# Reshaping a minibinder against TsaE

The binder covered a patch of loops and strands on TsaE, a tRNA threonylcarbamoyladenosine biosynthesis protein from Candidatus Pelagibacteraceae. On this surface, a leucine and several aromatic rings lay among charged and polar side chains.

Target sequence: MPTATKSSFLDISKIKNLERITSILSSKISNGDTILLYGDLGVGKTTLSRILINRLQKRNKRKITNVTSPTFSLMNEYLVGDILINHCDLFRIKNNRDLTNLGLFENIEDKILIIEWPKLIKKKPKNRIEIYFYYKKNFFSRQLKIKKYGRCKSYAFLKK

Starting 64-residue minibinder: SLSIAENRRRIYPQLTKDQQKDLKAAAKAGHEEAIRRFERIRDAVSDPDVKDLLRQLIRKVEAM

Every structure and outcome here came from computation, not from measurement.

At the start, binder helix 1 lay against target L41, Y135, F139 and F140, and helix 2 also met target L41 and F139. The next loop and helix 3 reached target F91, R92 and K94. Below, target residues are labelled as such, and all others belong to the binder. Each variant was compared with the current lead, the best design up to that point.

## 1. K28→R + H31→Q + I35→V

With K28→R + H31→Q + I35→V, predicted binding weakened sharply. H31 had rested against target F91 and R92, and the backbone of K28 had hydrogen-bonded to target K119, while I35 had no stable contact. The variant could not be placed reliably, so the loss of the histidine ring was only one possible cause.

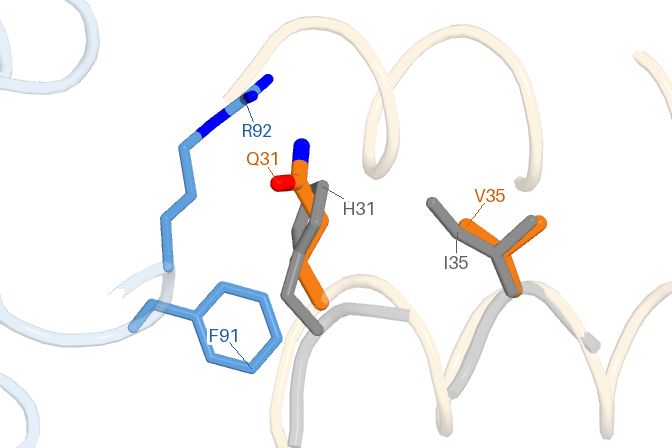
H31→Q and I35→V laid onto the earlier pose near target F91 and R92, with old side chains gray, new ones orange and target residues blue. Each close-up shows one of several predicted models, with close polar atoms joined by dashes; the text follows the consensus of the predictions, so the two can differ.

## 2. D18→A + S46→A

Once D18→A + S46→A was made, the binder was predicted to grip about as tightly as the current lead. Neither position, in helix 2 and a loop respectively, engaged the target before or after. The starting design stayed.

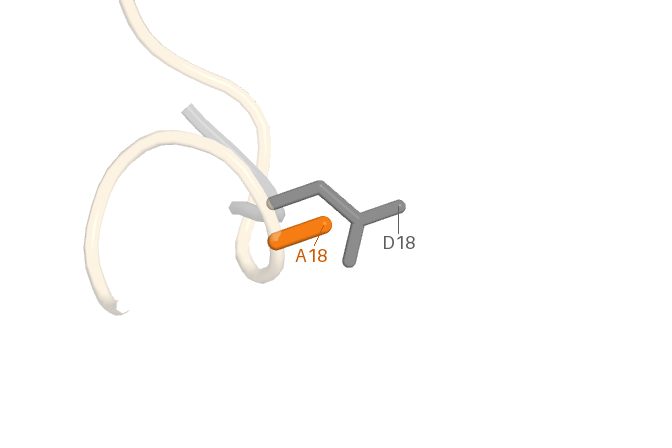
D18→A, with no target residue close enough to draw.

## 3. R8→L + Q14→R

With R8→L + Q14→R in place, modelled binding was stronger than for the current lead. In helix 1, R8 had formed a salt bridge with target D40, hydrogen-bonded to the backbone of target L41 and touched target F139. Leucine instead nestled against target Y135 and F139, plausibly a good nonpolar match for those rings.

Nearby, K24 gained a hydrogen bond to target N138 and A27 a backbone one to target L41, although R9 and A27 lost other contacts. Loop position 14 stayed clear of the target, but neither swap was tested alone. Both were carried forward.

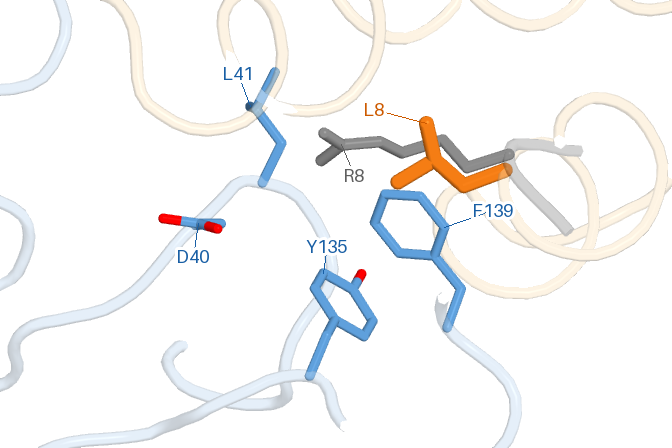
R8→L with target D40, L41, Y135 and F139.

## 4. I4→H + K28→N

With I4→H + K28→N, computed binding fell steeply. I4 had covered target L41 and G42, and K28 had paired with the negative charge of target D40. Giving up both a hydrophobic contact and a salt bridge may have been too costly, but no trustworthy pose emerged to show it.

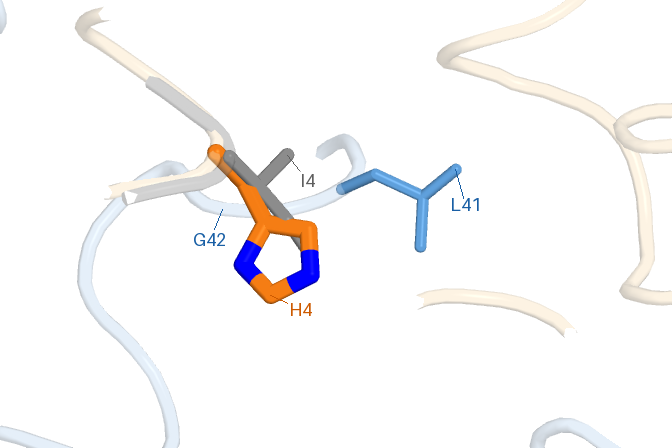
I4→H laid onto the earlier pose, with target L41 and G42.

## 5. A27→I + E32→Q

Once A27→I + E32→Q was made, the expected grip roughly matched the current lead's. In helix 2, isoleucine kept the backbone hydrogen bond to target L41 and added contact with target D40, Y135 and F139. In helix 3, neutral glutamine gave up the salt bridge to target K94, while Y12 and K24 lost hydrogen bonds to target N138. Gains and losses may have cancelled, and the swaps were dropped.

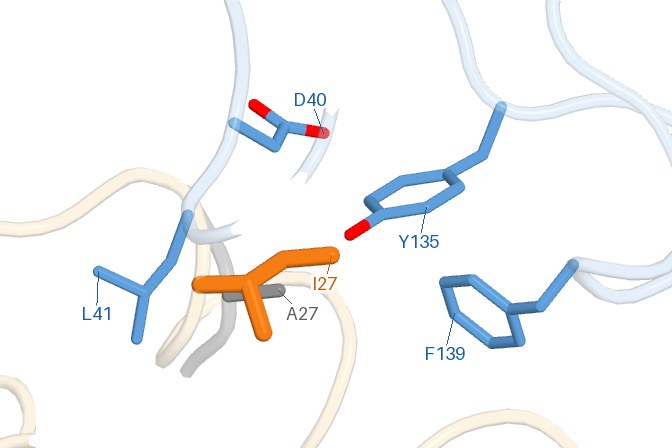
A27→I with target D40, L41, Y135 and F139.

## 6. R9→Y + F38→Y

With R9→Y + F38→Y in place, predicted binding was weaker than for the current lead. Y9 lay against target F139 and F140 as arginine had. In helix 3, Y38 only grazed target L41, perhaps because its hydroxyl suited that nonpolar neighbour poorly. I4 also lost target L41 amid other shifts, leaving the cause uncertain.

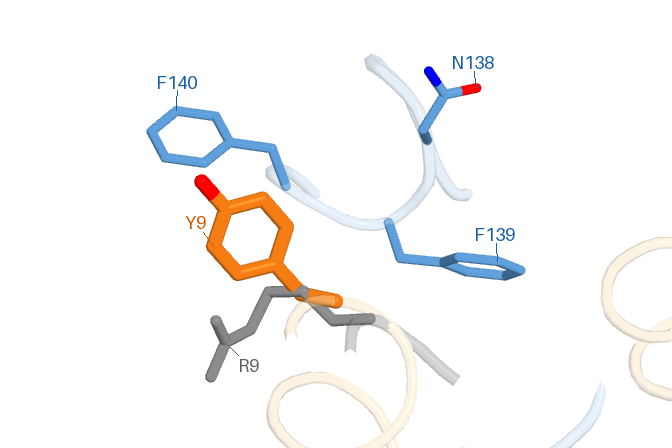
R9→Y with target N138, F139 and F140.

## 7. A27→M + E32→D

With A27→M + E32→D, modelled binding held steady. Methionine leaned on target D40 and L41 but lacked alanine's backbone hydrogen bond. Aspartate, though shorter than glutamate, still reached target K94. The current lead was retained.

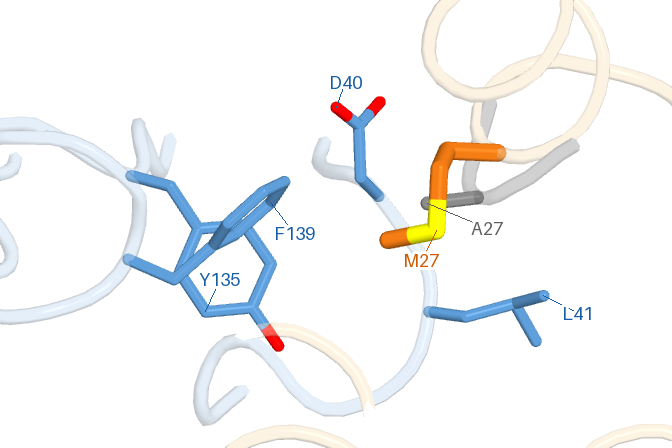
A27→M with target D40, L41, Y135 and F139.

## 8. L23→F + A27→Q

Once L23→F + A27→Q was made, the binder was predicted to grip more loosely than the current lead. In helix 2, F23 met target F139 more fully than leucine had, and Q27 hydrogen-bonded to target D40. These additions apparently did not repay the loss of hydrogen bonds between the position 27 backbone and target L41, and between Y12 and target N138.

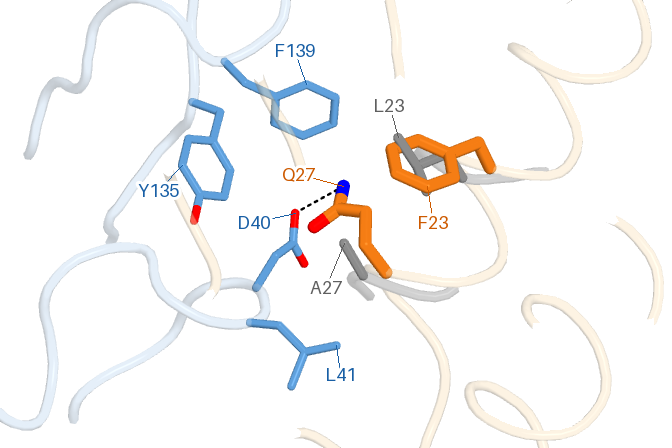
A27→Q and L23→F with target D40, L41, Y135 and F139.

## 9. A26→G + E32→D

With A26→G + E32→D in place, computed binding was about the same as for the current lead. Position 26 only brushed target L41 with or without its methyl group, and D32 preserved the salt bridge to target K94. The pair was not kept.

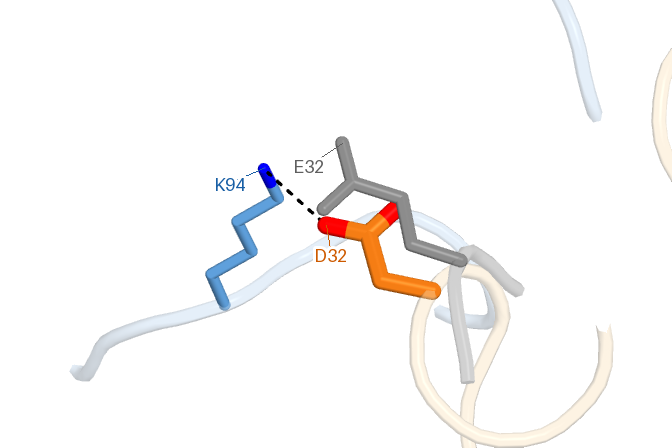
E32→D with target K94.

## 10. R9→E + Y12→A

With R9→E + Y12→A, predicted binding weakened greatly. In helix 1, Y12 had covered target N138 and F139 and hydrogen-bonded to the former, whereas alanine reached only target F139. E9 still touched this loop despite its reversed charge. A5 and L8 also lost target Y135, and K24 its bond to target N138, suggesting that one or both of the original side chains helped seat the helices.

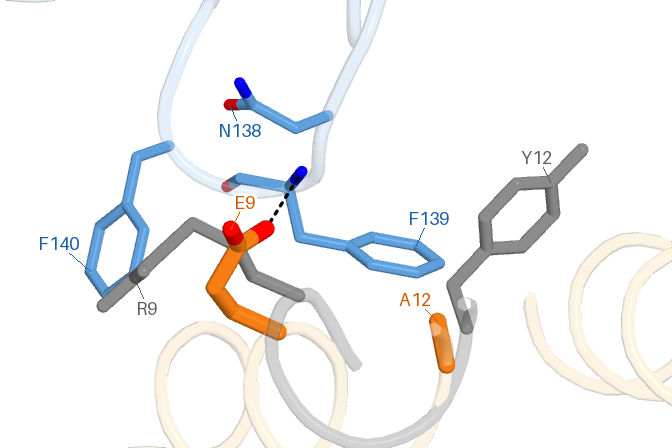
R9→E and Y12→A with target N138, F139 and F140.

## 11. L8→M + A29→G + E62→Y

Once L8→M + A29→G + E62→Y was made, the modelled grip was looser than the current lead's. Methionine kept target F139 but missed target Y135. In helix 4, Y62 lost the backbone hydrogen bond to target R92, while position 29 still skimmed target F91 and W117. Either loss, or glycine's flexibility, could have mattered.

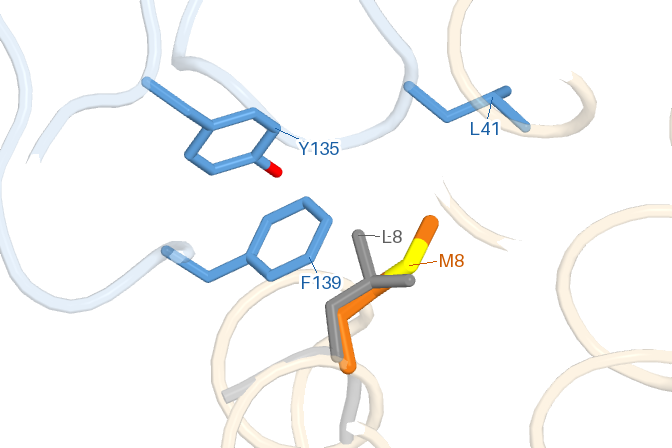
L8→M with target L41, Y135 and F139.

## 12. D18→A + A26→G + E32→D

With D18→A + A26→G + E32→D in place, expected binding was level with the current lead's. Position 18 remained off the interface, position 26 stayed at the fringe of target L41, and D32 paired with target K94. Nothing was carried forward.

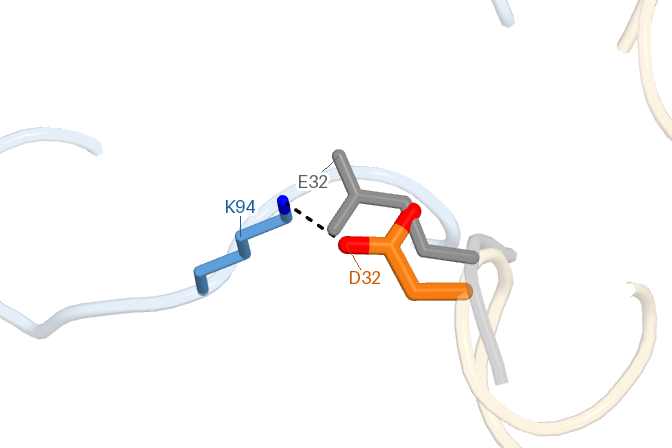
E32→D beside target K94.

## 13. L8→Y + G30→D

With L8→Y + G30→D, computed binding dropped sharply. Tyrosine may have crowded leucine's place against target Y135 and F139, or aspartate may have strained the glycine-containing loop beside target F91. Without a dependable pose, both ideas remained guesses.

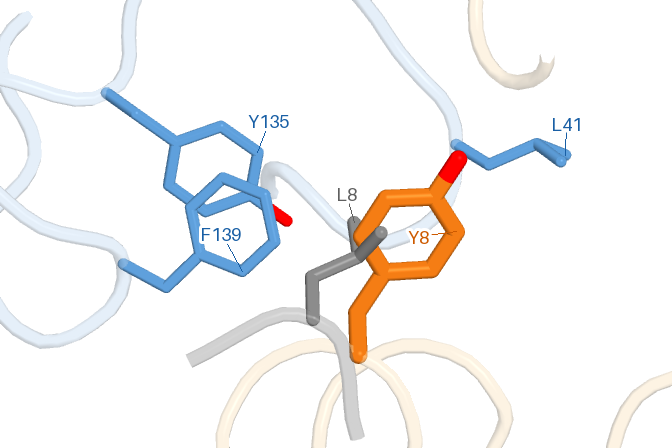
L8→Y laid onto the earlier pose, with target L41, Y135 and F139.

## 14. N7→L + A27→V + E32→D

Once N7→L + A27→V + E32→D was made, the binder was predicted to grip more tightly than the current lead. Valine kept the backbone hydrogen bond to target L41 and added contact with target D40 and F139. D32 held target K94, and position 7 in helix 1 made no lasting contact. Valine plausibly filled space without disturbing its neighbours, though L7 might also have helped by favoring a helix. All three swaps were adopted.

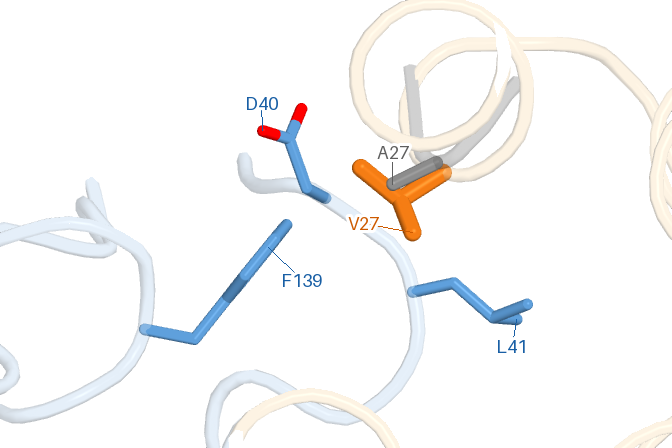
A27→V with target D40, L41 and F139.

## 15. Y12→E + K28→E

With Y12→E + K28→E in place, modelled binding was far weaker than for the current lead. The swaps removed the ring beside target N138 and F139 and reversed the charge that had paired with target D40. Lost packing and repulsion were reasonable suspects, but the variant found no convincing placement.

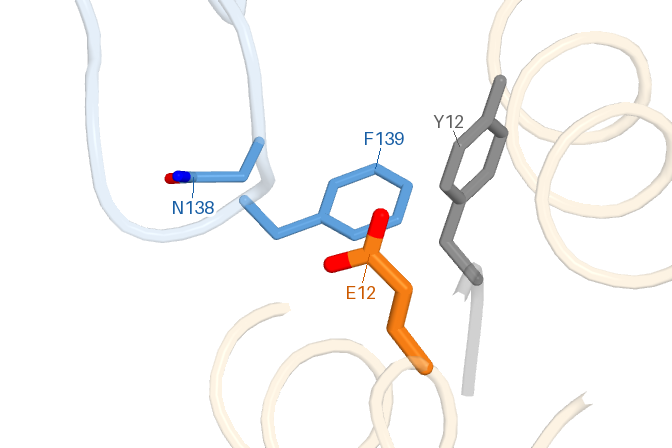
Y12→E with target N138 and F139.

## 16. V27→M + A29→S + F38→L

With V27→M + A29→S + F38→L, predicted binding weakened. Methionine kept the backbone bond to target L41 but lost target D40 and F139, and the smaller L38 no longer reached target L41. S29 remained marginal, while K24 lost its bond to target N138. Methionine had been tolerated in place of alanine in variant 7, so the cost may have come from giving up valine or the F38 ring.

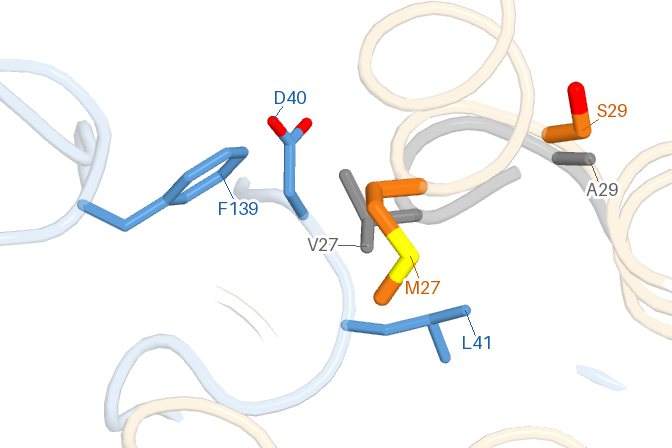
V27→M and A29→S with target D40, L41 and F139.

## 17. D22→E + A26→G + K60→A

Once D22→E + A26→G + K60→A was made, the computed grip was tighter than the current lead's. None of these positions, in helices 2 and 4, consistently touched the target before or after. V27 gained target Y135, while K28 lost its salt bridge to target D40 and H31 let go of target R92. The contacts did not explain the gain. All three swaps were kept.

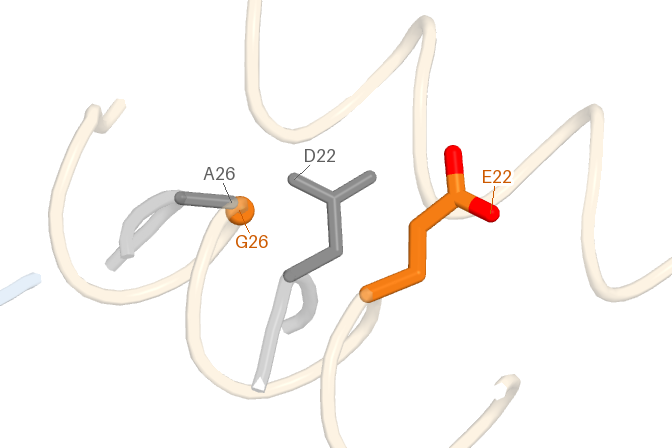
A26→G and D22→E, with no target residue close enough to draw.

## The final design and what TsaE wants

Variant 17 was the best overall, with far better predicted binding than the start and a confidently modelled interface. It carried N7→L + R8→L + Q14→R + D22→E + A26→G + A27→V + E32→D + K60→A.

Final sequence: SLSIAELLRRIYPRLTKDQQKELKAGVKAGHDEAIRRFERIRDAVSDPDVKDLLRQLIRAVEAM

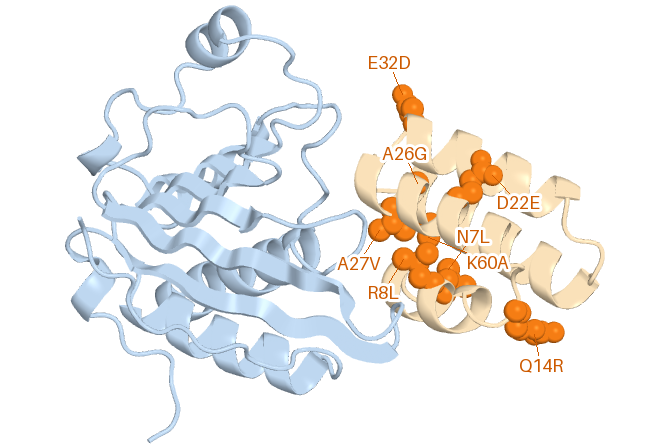
The whole final complex, with the target pale blue, the binder pale orange and side chains that differ from the start as orange spheres.

The predictions favored medium-sized nonpolar side chains, L8 and V27, against target Y135 and F139, with the backbone of position 27 bonded to target L41. They favored Y12 and K24 as hydrogen-bond partners for target N138, and the long R9 side chain across target F139 and F140. Target L41 was covered by hydrophobic F38, V61 and M64, with I4 beside target G42. At the edges, the favored design kept K28 near target D40, the H31 ring on target F91, and an acid at position 32 near target K94 or R92, although one variant tolerated losing that charge.

The predictions argued against removing the Y12 ring, replacing F38 or K28, and putting methionine or tyrosine at position 8 or glutamine at 27. Variants that altered I4, R9, G30 or H31 also fared poorly. Because swaps always came in groups, these warnings apply most securely to the combinations tried.